# A minibinder against a pyridoxamine 5'-phosphate oxidase family protein

The binder covers a patch of the target where aromatic side chains from a helix and an adjoining loop lie beside a polar rim of exposed backbone and charged residues. The target is a pyridoxamine 5'-phosphate oxidase family protein from Actinomycetes, possibly a single domain of it, and the binder is a helical minibinder of 63 residues. All structures and changes in binding described here are computed, and none is measured.

Target sequence: MRSTTYCNLVTTGPAGPTARLVQPFPADDELVVHLGTDPTSRKARQIRADDNVLLVYQRDRDRACVVAYCRARIQEDPATARRYFMPSWRAFWPDGPGDDFVVIRCEPYALEIWDARRGITPPPFGRRCARLEYRDDGVWELDDV

Starting binder: GYLSRSEFIYLARKALKQLKAEGFSKSQLKKLRDFFDREIPIGKMTLEEFNFYVAFFRNLFGD

Predicted complex (target, then binder):
Amino acid sequence: MRSTTYCNLVTTGPAGPTARLVQPFPADDELVVHLGTDPTSRKARQIRADDNVLLVYQRDRDRACVVAYCRARIQEDPATARRYFMPSWRAFWPDGPGDDFVVIRCEPYALEIWDARRGITPPPFGRRCARLEYRDDGVWELDDV
Amino acid sequence: GYLSRSEFIYLARKALKQLKAEGFSKSQLKKLRDFFDREIPIGKMTLEEFNFYVAFFRNLFGD
Repeated sequence: MRSTTYCNLVTTGPAGPTARLVQPFPADDELVVHLGTDPTSRKARQIRADDNVLLVYQRDRDRACVVAYCRARIQEDPATARRYFMPSWRAFWPDGPGDDFVVIRCEPYALEIWDARRGITPPPFGRRCARLEYRDDGVWELDDV
Repeated sequence: GYLSRSEFIYLARKALKQLKAEGFSKSQLKKLRDFFDREIPIGKMTLEEFNFYVAFFRNLFGD
């Protein structure tokens, strides 16, 4: 279990993509990823305008990369805020989450995986990632790439 | 060891000045400044913890 996993969140702006390091919660059993942030930030504004985002997980030691293609939603309801608000965040929100805190919910619809250490480098010669797409029946399917 | 009071104040001012130059808003910077103001009288902040909280602030509030 990873309590402090960093990834790059890629959002879309008028001048093209922007990316920043974020610290999301571990994916749940349905691979949904949540993170807390400031609702006035550029990443939050860009998600409100365009909900297609990438979560890029890279582990250089393992020569591995996972790209999650997601639909993102800004969640502002108090119940969601209370569920995901970490106690350590009281450093900057001493009274807990208010209207100055939001949760971003990222629902993946495709995954692209490259993992040299685990041999996930499909032919020919490891130049392509493995791609999984979420089907309408709720099952992840490996694509021919 | 723990930062002295004067060391902590110096580092806090330097960090807030740098973050302002990077474009963090007054309301965002107030959250970090209020955190430092609560921690300075306690006197139990190491340099490693100070650097962690500045990075933690950047992660949560960054664009």

In the starting model, binder helices 2 and 3 gather around target W89, A91, F92 and W93, while the binder's C-terminal tail meets target R20, R42 and K43. Each mutant is built on and compared with the template, meaning the best design so far.

## Helices 2 and 3 over the aromatic patch

Introduced into the binder, L32Y/F57H gives a predicted affinity that is severely compromised. In the template, L32 on helix 2 and F57 on helix 3 both rest against target F92. The mutant cannot be placed reliably on the target, so its contacts are unknown. Extra bulk and polarity may disturb the packing around that ring, but the effects of the two replacements cannot be separated.

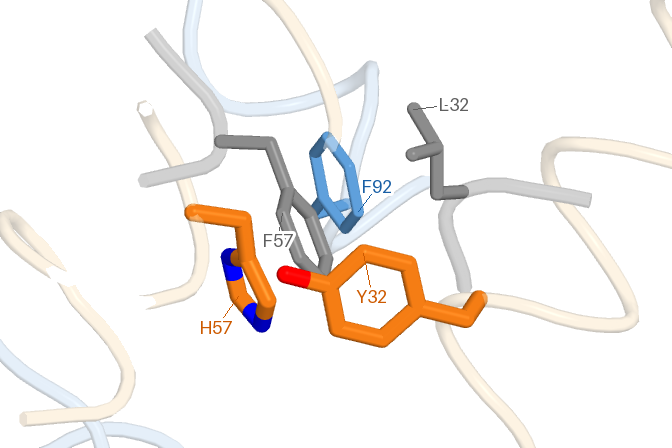
Binder L32Y/F57H beside target F92, with old side chains in gray, new ones in orange and target residues in blue. In every panel, a dashed line is a polar contact in that particular model; only those that persist from model to model count as bonds in the text.

With L60N, predicted binding worsens. Binder L60, on helix 3, lies against target W89, F92 and W93 and hydrogen bonds through its backbone to target T37. Asparagine keeps that bond and adds a backbone pairing with target D38, but among the rings it touches only W93. The added polar contact apparently does not repay the lost hydrophobic packing.

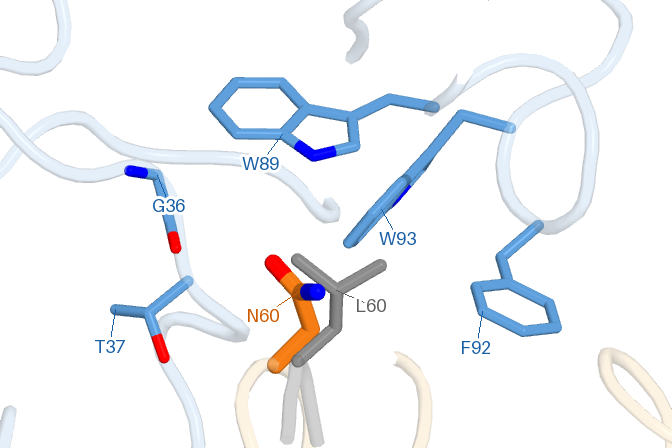
Binder L60N with target G36, T37, W89, F92 and W93.

The sequence containing R38Y/F61Y is predicted to bind the target far more loosely. Binder R38, on helix 2, hydrogen bonds to the backbone of target A91 and leans on P94, while binder F61, on helix 3, contacts target D38, F92 and W93. No dependable arrangement emerges for the mutant. Losing the arginine's bond or pushing a hydroxyl into the aromatic patch could each be responsible.

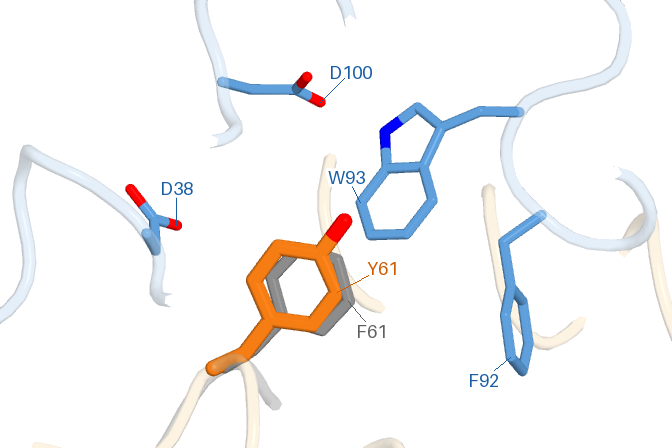
Binder F61Y with target D38, F92, W93 and D100.

All told, the Q28M/F57Y mutant is computed to bind much more weakly. On binder helix 2, methionine gives up the hydrogen bond from Q28 to target D38 and touches target S41 instead. Binder Y57 still meets target F92. Elsewhere, binder K31 gains contact with target W93, and the backbone of binder D63 bonds to target R42. The cost may lie in the lost bond, a poorly accommodated tyrosine hydroxyl, or both.

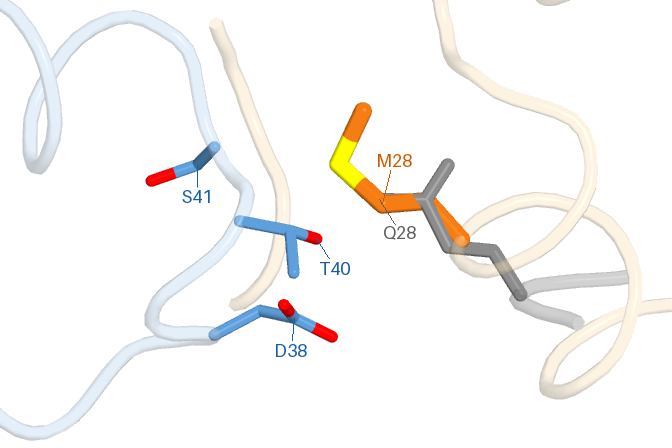
Binder Q28M near target D38, T40 and S41.

What happens to predicted binding with L32Q/F35E is that it drops steeply. On helix 2 of the template, L32 covers target F92, and F35 covers target A91 and F92. The mutant's position on the target is too uncertain to assign contacts. An amide and a carboxylate are costly to strip of water, which probably makes this pair a poor match for a nonpolar surface.

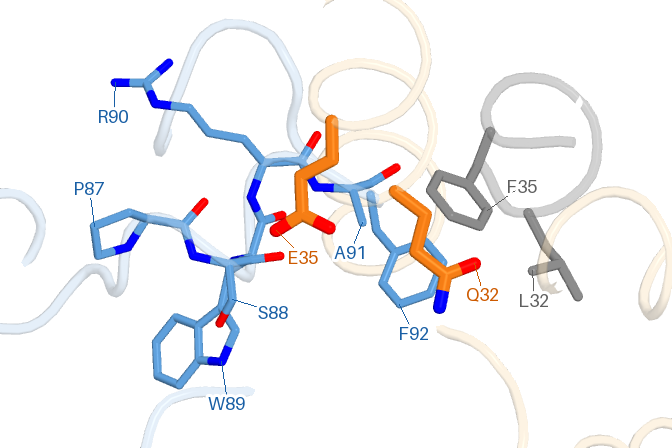
Binder L32Q/F35E, overlaid on the template's pose, beside target residues P87 through F92.

For F56Y/L60H, the computed consequence for complex formation is a large loss. Binder F56, on helix 3, sits against target S88, W89 and F92. Tyrosine keeps the ring contacts, leaves S88 and hydrogen bonds to target Q23 and W89. Binder H60 behaves like the earlier asparagine, gaining a backbone bond with target D38 but losing W89 and F92, and the backbone of binder N59 gains a bond to target K43. The resemblance to L60N casts suspicion on position 60, though this pair does not isolate it.

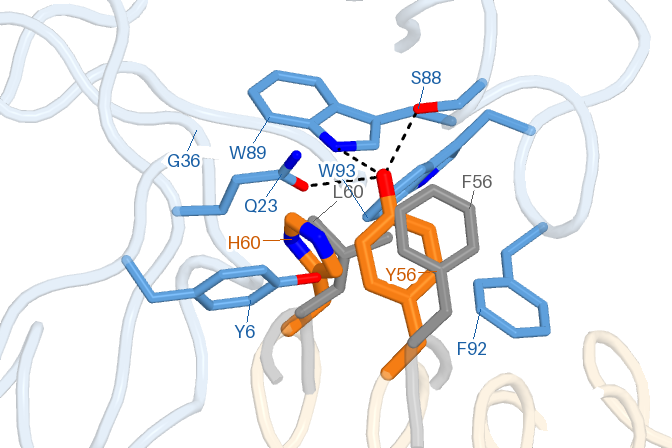
Binder F56Y/L60H with target residues including Q23, S88, W89, F92 and W93.

## The polar rim and the end of helix 3

Introduced into helix 2, K31R lowers the predicted affinity. Binder K31 lies against target D100 and forms a salt bridge with it. Arginine preserves both interactions and adds a hydrogen bond to the backbone of target F92, while binder L60 gains a backbone pairing with target D38. These contacts do not explain the decline.

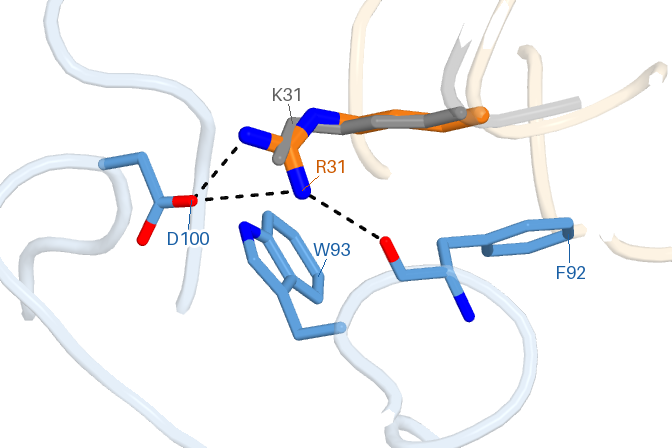
Binder K31R with target F92, W93 and D100.

With Q28S/D63S, predicted binding holds about level. Binder S28 keeps the hydrogen bond to target D38. At the binder's tail, S63 retains the backbone bonds to target R20 and K43 and now bonds to R42 through its own backbone. Binder S25 and S27 also gain bonds to target T40, and binder K31 touches target W93. Small polar residues seem able to serve at both positions, but the template stays unchanged.

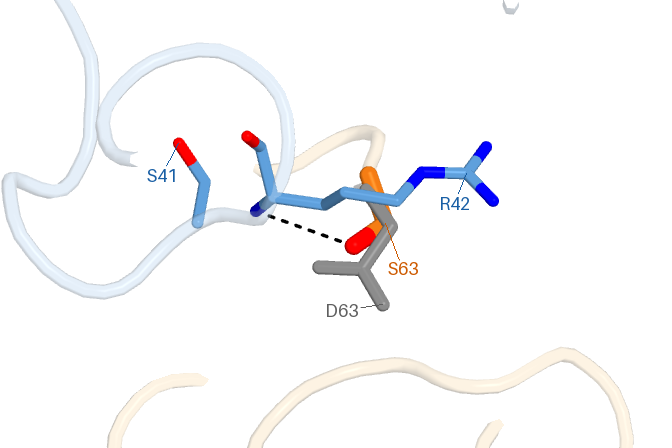
Binder D63S beside target S41 and R42.

The sequence containing F56Y/L60Y is modelled as binding far more loosely. Binder Y56 hydrogen bonds to target S88 and W89. Binder Y60 spreads over target G36, T37, D38, W93 and F101, with hydrogen bonds to T37, D38 and K43, and binder K31 picks up target F92. Yet Y60 lacks the leucine's contacts with target W89 and F92, just as N60 and H60 do. Where this side chain packs seems to matter more than how widely it reaches.

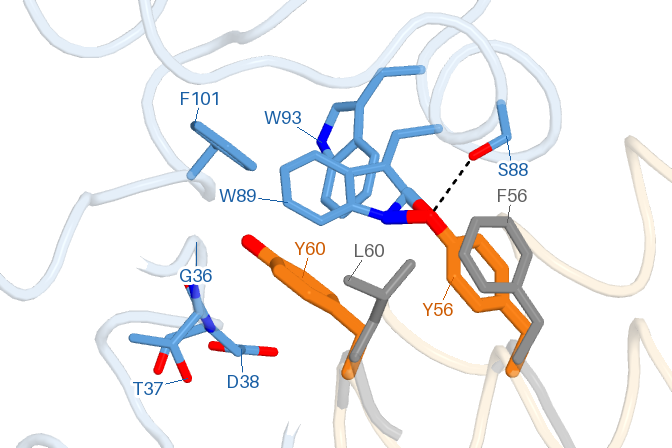
Binder F56Y/L60Y with target G36, T37, D38, S88, W89, W93 and F101.

## The chain ends and positions in and around the contact face

All told, the G1S/D37N mutant is predicted to bind more strongly. Neither binder position 1, at the N-terminus, nor position 37, on helix 2, makes a lasting contact with the target before or after replacement, so contacts do not account for the gain. An indirect effect on the binder's fold or charge is possible. Both replacements are carried into the new template.

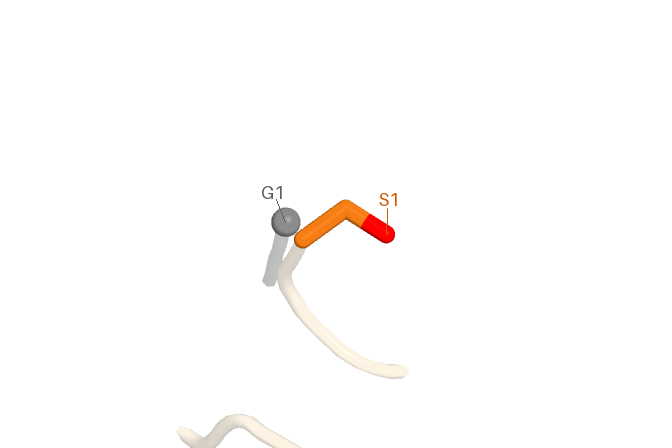
Binder G1S, with no target residue near enough to draw.

With L60P/D63Y, computed binding goes sharply down. In the template, L60 engages the aromatic patch and D63 holds target R20, R42 and K43, whereas the mutant yields no trustworthy placement. Proline lacks a backbone NH and could distort the end of helix 3, and tyrosine may be too bulky for the tail's site. Either could contribute.

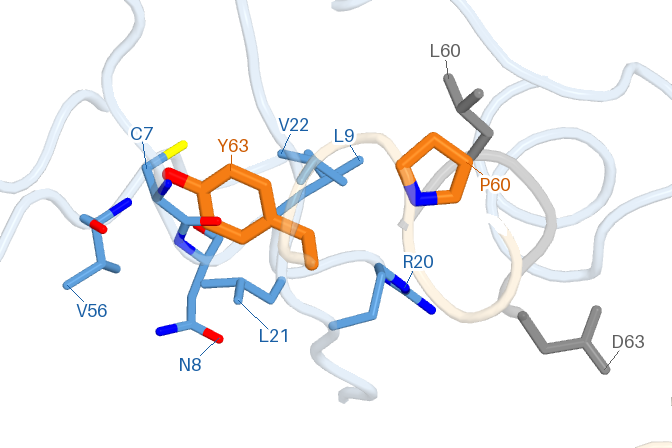
Binder L60P/D63Y, overlaid on the template's pose, with target residues including R20, L21 and V22.

For Y53F/F56Y, the predicted consequence for complex formation is little or no difference. On binder helix 3, F53 touches target A91 as the tyrosine does, suggesting that the hydroxyl is dispensable. Binder Y56 keeps contact with target S88, W89 and F92 and adds a hydrogen bond to S88, while binder L60 gains a backbone pairing with target D38. The tolerance of F56Y here further implicates position 60 in the earlier pairs that contain it. Neither replacement is kept.

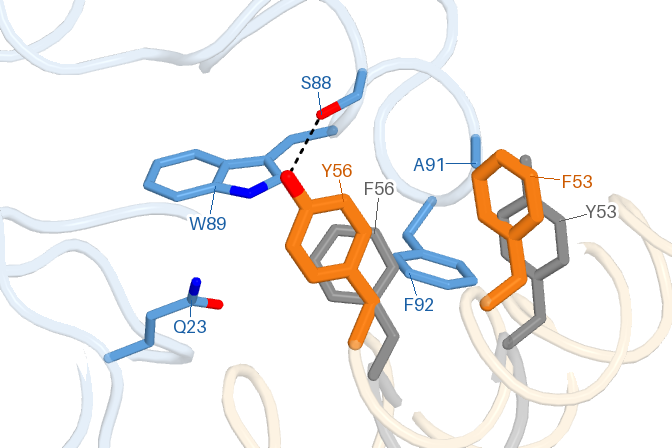
Binder Y53F/F56Y with target Q23, S88, W89, A91 and F92.

Introduced into binder helix 1, R13E gives a predicted affinity that is essentially conserved. Neither arginine nor glutamate has a persistent partner on the target, which may be why reversing the charge matters so little. The template keeps R13.

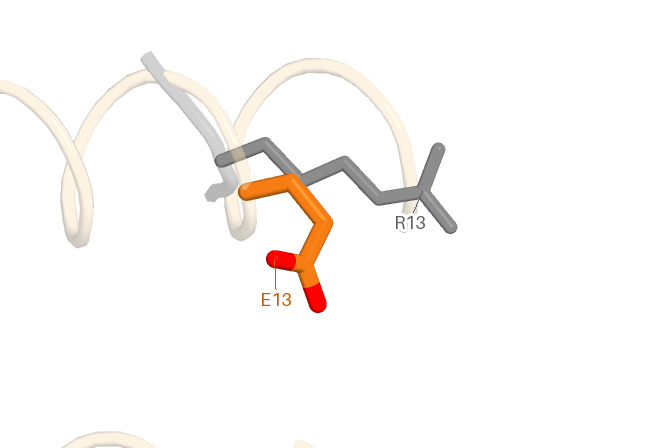
Binder R13E, with no target residue within drawing distance.

With E49D/D63N, predicted binding improves. Binder position 49, on helix 3, has no stable target contact in either form. Binder N63 reproduces the aspartate's interactions, bonding through its backbone to target R20 and K43, resting on R42 and bonding to the R42 backbone. Binder K31 also gains contact with target F92. An amide may suit the neighbouring backbone better than a carboxylate, but the contacts offer little explanation and neither replacement is tested alone. Both join the template.

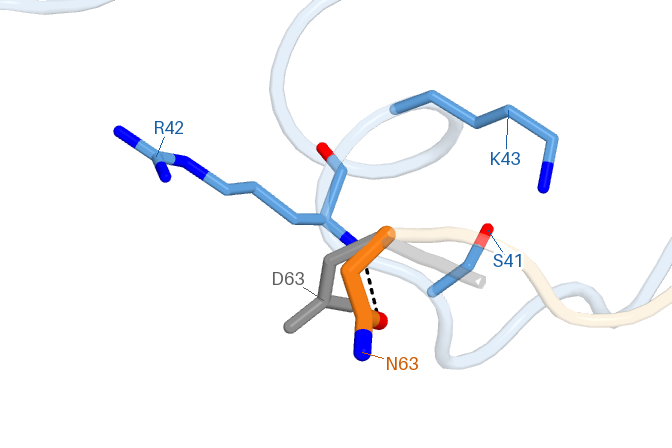
Binder D63N with target S41, R42 and K43.

## The middle of helix 3

The sequence containing F56E is predicted to bind the target more tightly. Where phenylalanine lies against target S88, W89 and F92, glutamate forms a salt bridge with target R2, hydrogen bonds to W89 and still touches F92. Binder F52 now meets target S88, and binder L60 pairs with the backbone of target D38. Packing is lost between binder K31 and target D100, and between binder F35 and target F92. Position 56 appears to lie at the edge of the patch, where a ring is acceptable but a carboxylate can reach a complementary charge. F56E is carried forward.

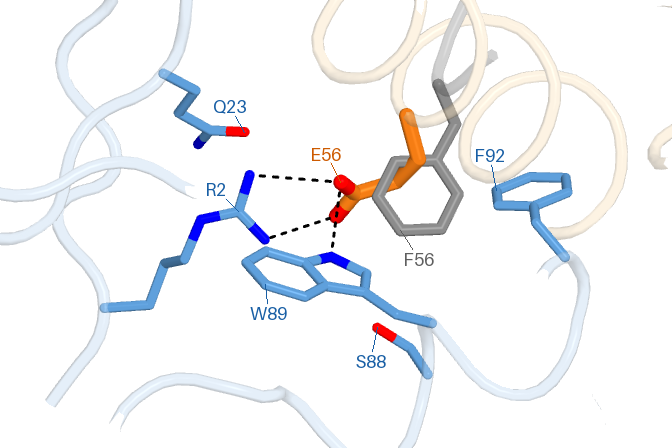
Binder F56E with target R2, Q23, S88, W89 and F92.

All told, the F57E mutant is expected to bind far more weakly. Glutamate still touches target F92, as phenylalanine does, but finds no charged partner. Binder S25 and S27 gain contacts with target T40, and S27 bonds to target D38. Meanwhile binder Q28, F52 and L60 lose their respective links to target D38, S88 and T37. An uncompensated charge against the aromatic patch probably unsettles the wider interface, and the template keeps F57.

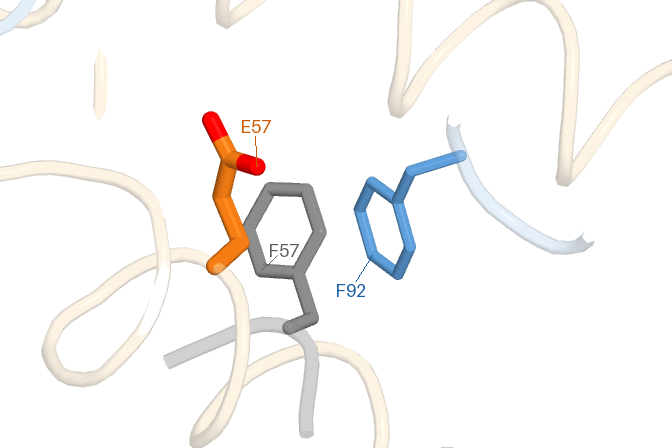
Binder F57E beside target F92.

## The interface as a whole

The best design carries G1S/D37N/E49D/F56E/D63N. It is predicted to bind far better than the starting binder, and its interface is modelled with confidence.

Final binder: SYLSRSEFIYLARKALKQLKAEGFSKSQLKKLRDFFNREIPIGKMTLEDFNFYVAEFRNLFGN

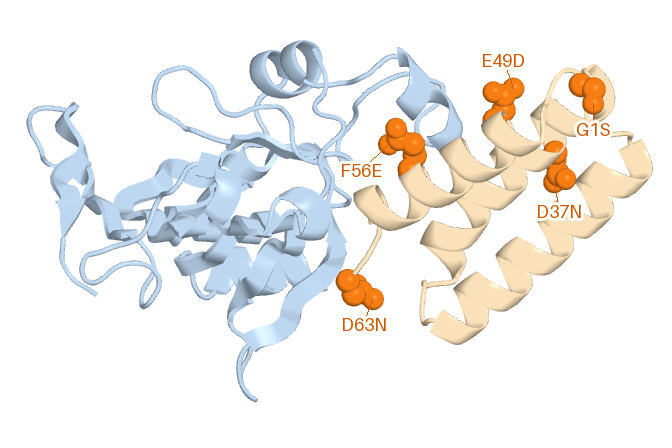
The final complex, with the target in pale blue, the binder in pale orange and side chains that differ from the start as orange spheres.

The predictions favor a hydrophobic center, with binder L32, F57, L60 and F61 around target F92, and binder F35 and an aromatic residue at 53 over target A91. The evidence is most direct for F57 and for L60, whose leucine spans target W89, F92 and W93 as none of its replacements is seen to do. Support for the others comes from paired replacements.

At the rim, the predictions favor polar side chains matched to specific partners: glutamate at binder position 56 for target R2 and W89, lysine over arginine at 31 for target D100, and a hydrogen-bonding residue at 28 for target D38. Binder R38, bonded to the backbone of target A91, also seems worth retaining. The tail holds target R20, R42 and K43 largely through its backbone and accommodates a small polar residue at 63. Asparagine there is favored together with binder D49, as is the pair of S1 and N37 away from the target.

The models argue against charged or polar replacements in the hydrophobic center, and probably against proline at the end of helix 3. Above all, they disfavor trading packing on the target's aromatic rings for extra hydrogen bonds.